Engineer: The target is a helix-turn-helix DNA binding domain protein from Caudoviricetes, with this sequence: MSEFKLNIRTGNDAFTDPNEQSSDYARNQEIARILRKAADYIAEYGVGHQTLSILDQNGNRVGGYKLEES

The starting design is an 88-residue minibinder: SSEEEFKNFFESVLKKALSEEEFEKFSDKLIEKALKAFRRGFPSSSPINQAHKLYMMGASDEELKVLLKVSEVYKKEREKEVARLASQ

A model of the two together, with the target as the first chain:
């Protein structure tokens, strides 16, 4: 059985707003942006067993996704 | 230089992969990015993953299609180049 796995590390500056007391909104917005881009890619081109990298808006790699066999 | 040799190789891949219109529109940007990767001198992720990285950073759907076409041709042409060098 295959499992789809996706991970995002949210600890860098792309997930924060330096002008806010709380970064929850900024974190949630960046996660959502990433998930929308990944979903659109998967819908059009599919996903395989090689990891596709996730970059944050600043170009830093923060995770990836793939199909795994279990 | 090895950089100029790589540029010429990559340009030939673009000409094989892209229509004349696509080449005119995208070749300069794609060559610039490829040279940046070459200068870093490290094993890169697969060409498909490079296209995906650019898409995650904001490349358009059209740019992604072009990058994916190039990645298929690049893989085939690189395999030919590796085989040619191994036969020396």
């Amino acid at each position: 059985m295959s499992e789809f796995k996706l991970n995002i590390r949210t600890g860098n500056d792309a997930f924060t707003d330096p002008n806010e007391q709380s970064s929850d909104y900024a974190r949630n917005q960046e996660i959502a942006r990433i998930l929308r881009k990944a979903a659109d890619y998967i819908a059009e081109y599919g996903v395989g067993h090689q990891t596709l990298s996730i970059l944050d808006q600043n170009g830093n790699r923060v995770g990836g996704y793939k199909l795994e066999e279990s | 230089s090895s950089e100029e040799e790589f540029k010429n190789f990559f340009e030939s891949v673009l000409k094989k992969a892209l229509s004349e219109e696509e080449f005119e529109k995208f070749s300069d940007k794609l060559i610039e990015k490829a040279l940046k990767a070459f200068r870093r001198g490290f094993p890169s992720s697969s060409p498909i993953n490079q296209a995906h990285k650019l898409y995650m950073m904001g490349a358009s759907d059209e740019e992604l299609k072009v990058l994916l076409k190039v990645s298929e041709v690049y893989k085939k042409e690189r395999e030919k180049e590796v085989a040619r060098l191994a036969s020396q």

How does it sit?

Analyst: Every structure and outcome here is computed, and none is measured. The binder docks through its third and fourth helices. On helix 3, its Asn49 and His52 hydrogen-bond to the target's strand at Ser53, its Tyr55 lies against the target's helix at Lys37 and Tyr41, and its Lys53, Met56 and Met57 cover nearby, largely nonpolar surface. On helix 4, its Leu64 meets target Tyr41 and Tyr45, and its Leu68 also reaches Tyr45.

Engineer: Taking that as the baseline, say whether the binder swap Leu64→Asp raises binding.

Analyst: It does, as predicted, and this candidate becomes the baseline. The leucine's contacts with target Tyr41 and Tyr45 give way to a salt bridge with target Lys37, and that charge pairing plausibly drives the gain. Elsewhere, binder Ser46, Ile48 and Tyr55 pick up contacts, while Met56 and Met57 shed some.

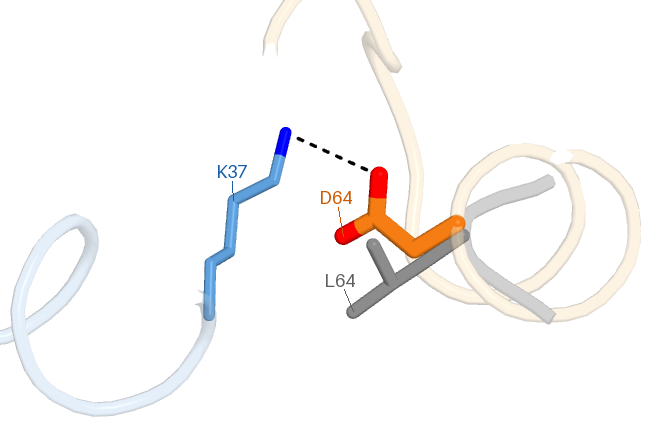
Leu64→Asp beside target Lys37, with the old binder laid onto the new pose, the old side chain gray, the new one orange and target residues blue. Throughout, dashed lines are the polar contacts of just the one model drawn; only those that persist from model to model count as bonds in the text.

Engineer: Does the His52→Phe candidate bind the target more tightly than the baseline?

Analyst: No, predicted binding is far weaker. The histidine nestles among target Tyr41, Leu52 and Tyr65, hydrogen-bonding to Tyr65 and the Ser53 backbone. Phenylalanine offers a ring without the nitrogens for those bonds, which may be why no reliable docking emerges.

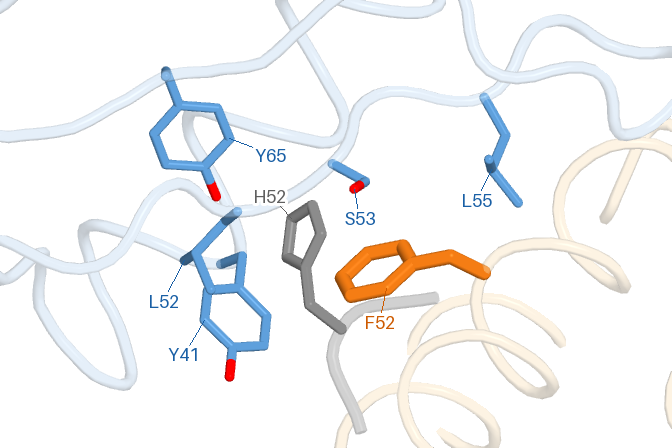
His52→Phe laid onto the earlier pose, among target Tyr41, Leu52, Ser53, Leu55 and Tyr65.

Engineer: Choose one label for Tyr55→Ala: beneficial, detrimental or neutral.

Analyst: Detrimental, and strongly so in the prediction. The tyrosine rests against target Lys37 and Tyr41 and is hydrogen-bonded to Lys37. With alanine the binder's placement becomes uncertain, probably because a methyl group cannot cover that face of the target's helix.

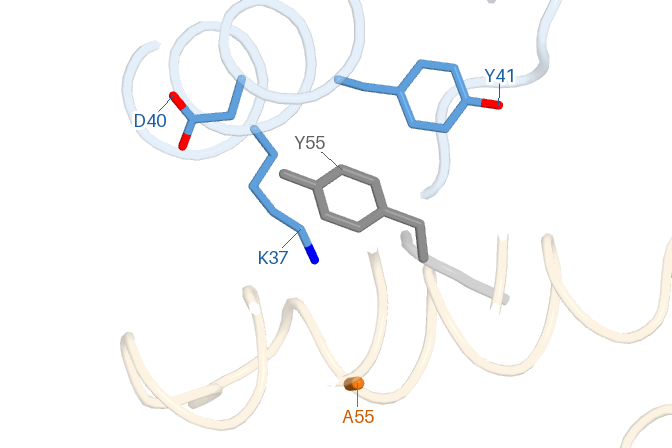
Tyr55→Ala laid onto the earlier pose, with target Lys37, Asp40 and Tyr41.

Engineer: In deciding what to keep, should we expect His52→Trp to bind worse than the baseline?

Analyst: Yes, it is expected to be far worse, and it finds no convincing position on the target. Tryptophan has a ring NH to donate, but its bulk likely prevents it from reaching target Ser53 and Tyr65 as histidine does.

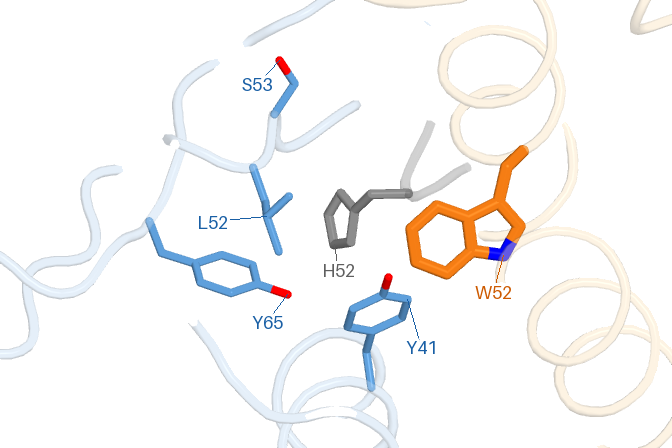
His52→Trp laid onto the earlier pose, with target Tyr41, Leu52, Ser53 and Tyr65.

Engineer: How does Ile48→Glu stack up against the baseline?

Analyst: Ahead of it on predicted binding, so Glu48 is carried forward with Asp64. This helix 3 position touches target Leu52 before and after the swap. Binder Ser46 loses its hydrogen bond to target Gln50, and binder Met56 stops leaning on target Lys37. The contacts don't explain the gain.

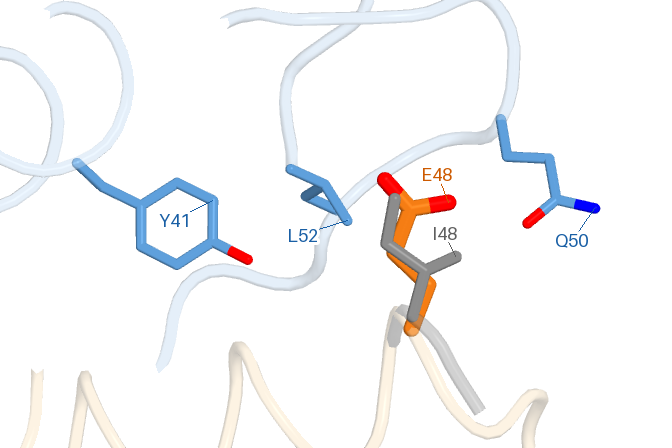
Ile48→Glu near target Tyr41, Gln50 and Leu52.

Engineer: Does Leu68→Trp sacrifice binding strength?

Analyst: Yes, a great deal of predicted strength. In the baseline, this helix 4 leucine fits against target Tyr41, Glu44 and Tyr45, with its backbone hydrogen-bonded to Tyr45. Tryptophan extends to target Asp40 but loses that bond, and binder Glu72 parts from Tyr45. Despite new contacts elsewhere, the large ring may be wedging the helices apart.

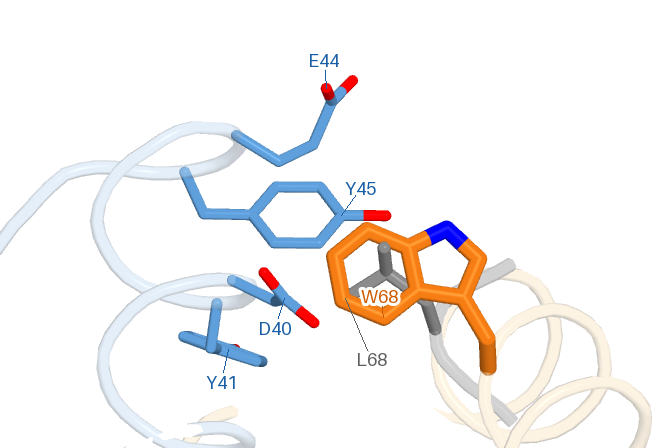
Leu68→Trp with target Asp40, Tyr41, Glu44 and Tyr45.

Engineer: Say whether His52→Ala raises binding.

Analyst: It doesn't; it lowers predicted binding sharply, and no dependable complex appears. Alanine removes both the ring and the groups that bond to target Ser53 and Tyr65, presumably leaving a gap lined with unpaired polar atoms.

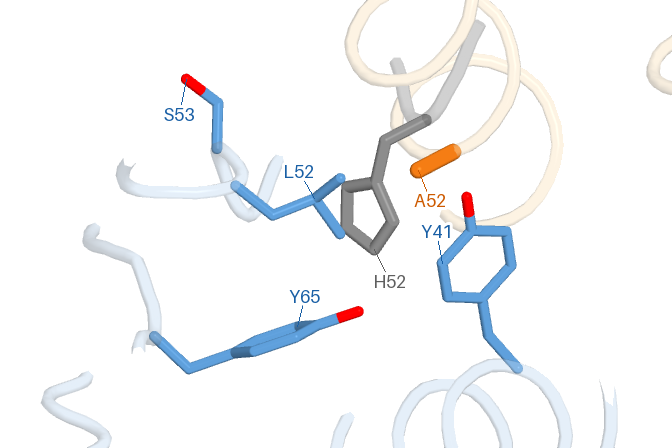
His52→Ala with target Tyr41, Leu52, Ser53 and Tyr65.

Engineer: Does His52→Gln hold the target more tightly than the baseline?

Analyst: No, modelled binding is much weaker, with the docking unresolved. Glutamine can donate and accept hydrogen bonds, but it is flexible and has no ring to set against target Tyr41 and Tyr65. Polarity alone seems insufficient here.

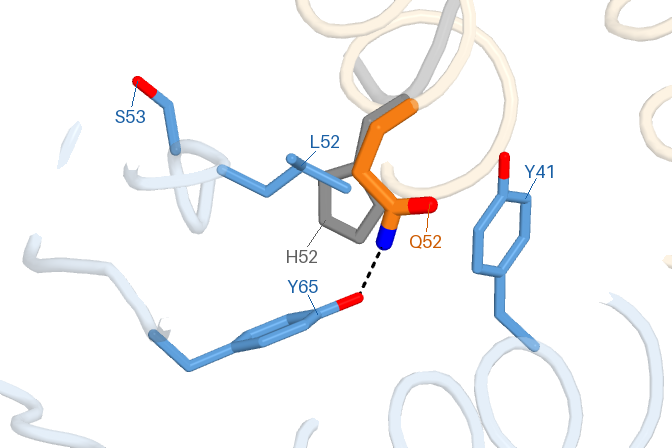
His52→Gln with target Tyr41, Leu52, Ser53 and Tyr65.

Engineer: Is Glu72→Ile beneficial, detrimental or neutral?

Analyst: Detrimental, by a large computed margin. Both side chains touch target Tyr45 from helix 4, and the isoleucine's backbone adds a hydrogen bond to it. However, binder Asp64 no longer lies snugly against target Lys37. A side chain branched so close to the backbone may shift the helix, though these modest changes hardly account for such a drop.

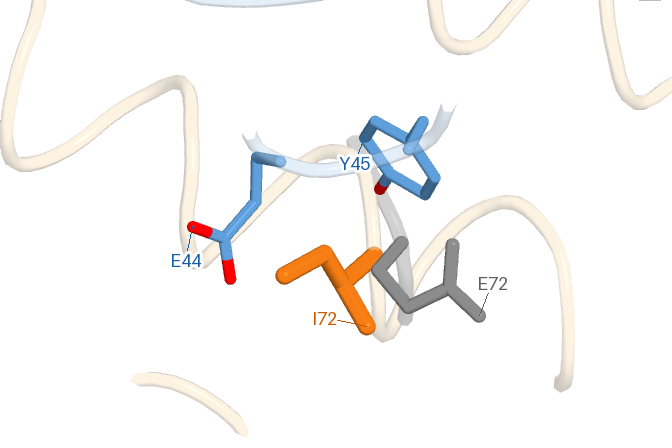
Glu72→Ile beside target Glu44 and Tyr45.

Engineer: For choosing what to keep, should Glu72→Ala bind worse than the baseline?

Analyst: No, it is predicted to bind better, and Ala72 joins Asp64 and Glu48 in the baseline. Alanine still touches target Tyr45, so the contacts offer no clear cause. Isoleucine also removes the charge and fares badly, which suggests that small size matters, perhaps helped by alanine's preference for helices.

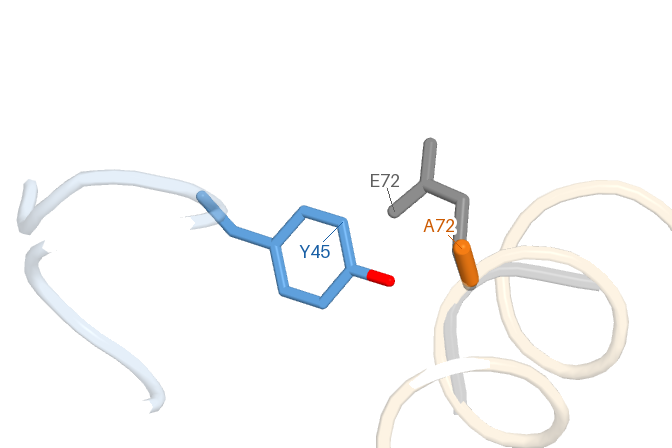
Glu72→Ala beside target Tyr45.

Engineer: How does Leu68→Val compare with that baseline?

Analyst: Far behind it in the prediction, without a trustworthy binding arrangement. Valine is nonpolar too, but shorter and less comfortable in a helix. It probably cannot span target Tyr41, Glu44 and Tyr45 as leucine does.

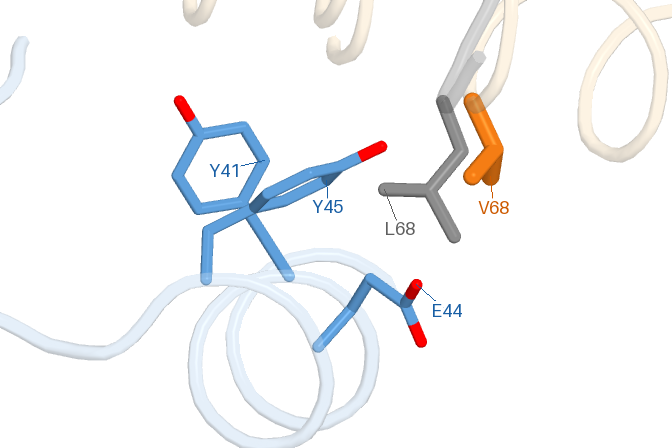
Leu68→Val with target Tyr41, Glu44 and Tyr45.

Engineer: Does Lys53→His give up binding strength?

Analyst: Yes, predicted strength falls. The binder's lysine, on helix 3, lies along Ser53 and Leu55 of the target's strand, whereas histidine reaches only Leu55. Lysine's long, flexible carbon chain appears to follow that surface better than a compact ring.

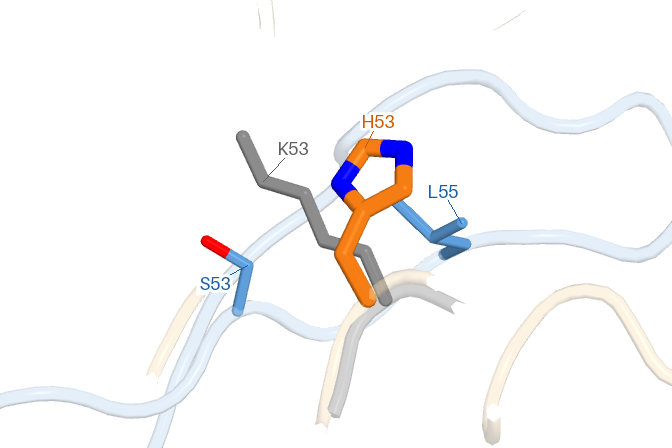
Binder Lys53→His with target Ser53 and Leu55.

Engineer: Say whether Leu68→Asp improves binding.

Analyst: It doesn't; computed binding drops steeply. Aspartate loses the leucine's contacts with target Tyr41 and Glu44 and only grazes Tyr45. Binder Ala72 also leaves Tyr45, and binder Asp64 sits less closely on target Lys37. A short, charged side chain likely suits neither the tyrosine rings nor the acidic Glu44.

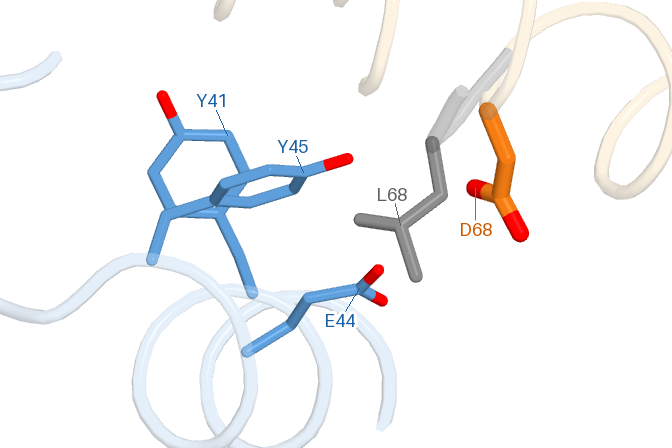
Leu68→Asp with target Tyr41, Glu44 and Tyr45.

Engineer: Does the Lys53→Asn candidate bind more tightly than the baseline?

Analyst: No, it is predicted to bind far more weakly. Like histidine, asparagine keeps the contact with target Leu55 and loses the one with target Ser53. Its smaller nonpolar surface could be why it fares worse, but the contacts don't distinguish the two.

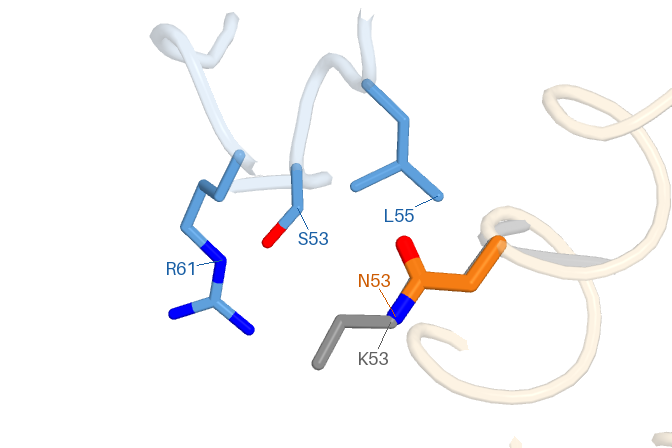
Binder Lys53→Asn with target Ser53, Leu55 and Arg61.

Engineer: Which label fits His52→Leu: beneficial, detrimental or neutral?

Analyst: Detrimental, with a large predicted loss and no settled placement. Leucine could supply nonpolar bulk against target Tyr41 and Leu52, but its side chain cannot bond to target Ser53 or Tyr65. Simply filling the space appears inadequate.

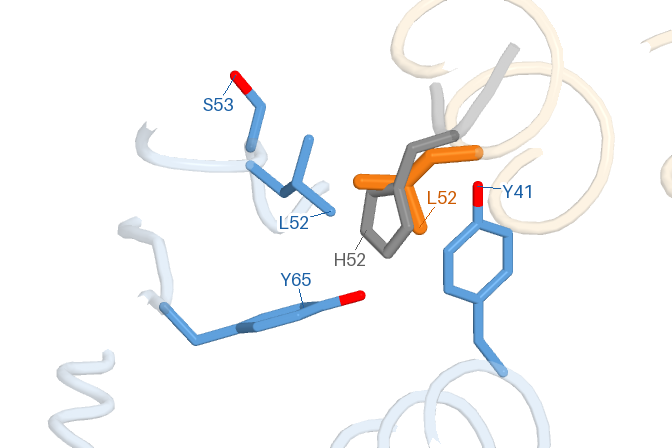
Binder His52→Leu with target Tyr41, Leu52, Ser53 and Tyr65.

Engineer: As we sort the candidates, should we expect His52→Ser to bind worse than the baseline?

Analyst: Yes, far worse by prediction, and how it would dock is unclear. Serine's hydroxyl can hydrogen-bond, but the side chain is probably too short to bridge target Ser53 and Tyr65. Together, the swaps at this position suggest that histidine's shape and bonding geometry are both needed.

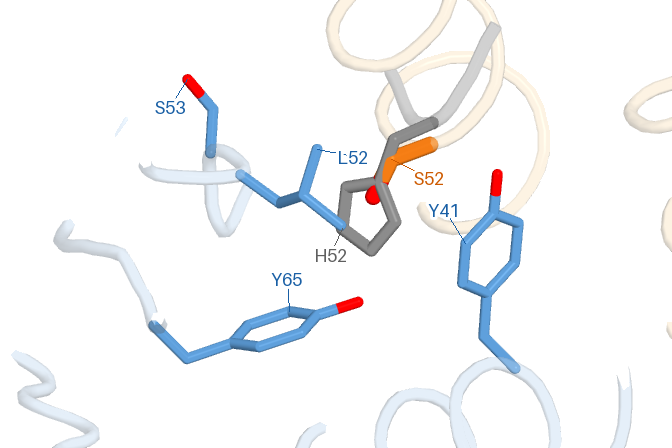
His52→Ser with target Tyr41, Leu52, Ser53 and Tyr65.

Engineer: Where does Arg40→Thr stand against the baseline?

Analyst: Roughly level in predicted binding, so the baseline keeps its arginine. That residue reaches from helix 2 to hydrogen-bond with Asn60 in a target loop, while threonine makes no lasting contact. The bond seems to contribute little, perhaps because water can readily replace it.

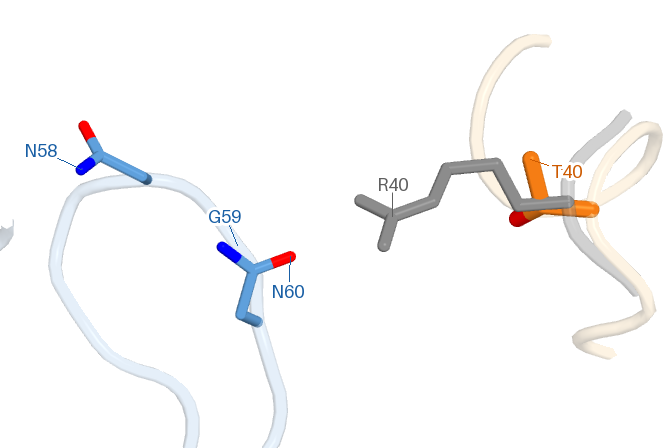
Arg40→Thr near target Asn58, Gly59 and Asn60.

Engineer: Which design comes out best overall?

Analyst: The one carrying Leu64→Asp + Ile48→Glu + Glu72→Ala. It is predicted to bind far better than the start, and its interface is modelled with confidence. Its sequence is: SSEEEFKNFFESVLKKALSEEEFEKFSDKLIEKALKAFRRGFPSSSPENQAHKLYMMGASDEEDKVLLKVSAVYKKEREKEVARLASQ

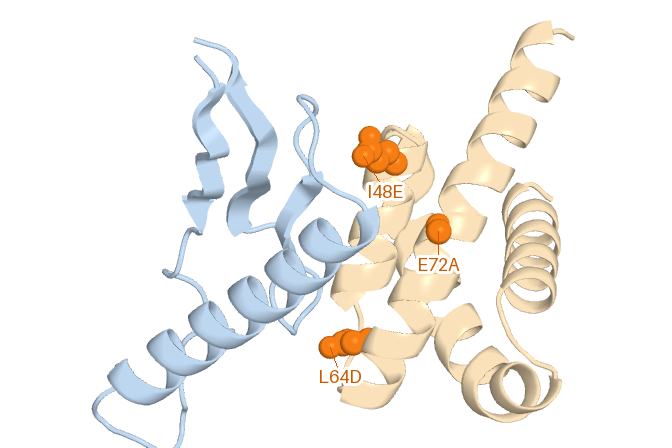
The whole final complex, with the target pale blue, the binder pale orange and the side chains that differ from the start as orange spheres.

Engineer: What does this target want from a binder?

Analyst: The predictions favor an interface carried by the binder's His52, Tyr55 and Leu68. Position 52 calls for histidine, whose compact ring fits among target Tyr41, Leu52 and Tyr65 while bonding to Tyr65 and the Ser53 backbone. Every replacement tried, whether aromatic, aliphatic or polar, fares far worse. Position 55 favors tyrosine's broad ring against target Lys37 and Tyr41, though alanine is the only comparison. Position 68 favors a nonpolar side chain of leucine's size against target Tyr41 and Tyr45, so avoid making it bulkier, shorter or acidic.

Around that core, the predictions favor lysine's long chain at binder position 53, an aspartate at 64 to pair with target Lys37, and a small alanine at 72 beside target Tyr45. Avoid shortening 53 or putting a branched isoleucine at 72. Glutamate is preferred to isoleucine at 48, for reasons the contacts leave open. Binder Asn49 keeps its hydrogen bonds to target Ser53, but no swap tests their worth, while the bond from binder Arg40 to the target's loop appears dispensable.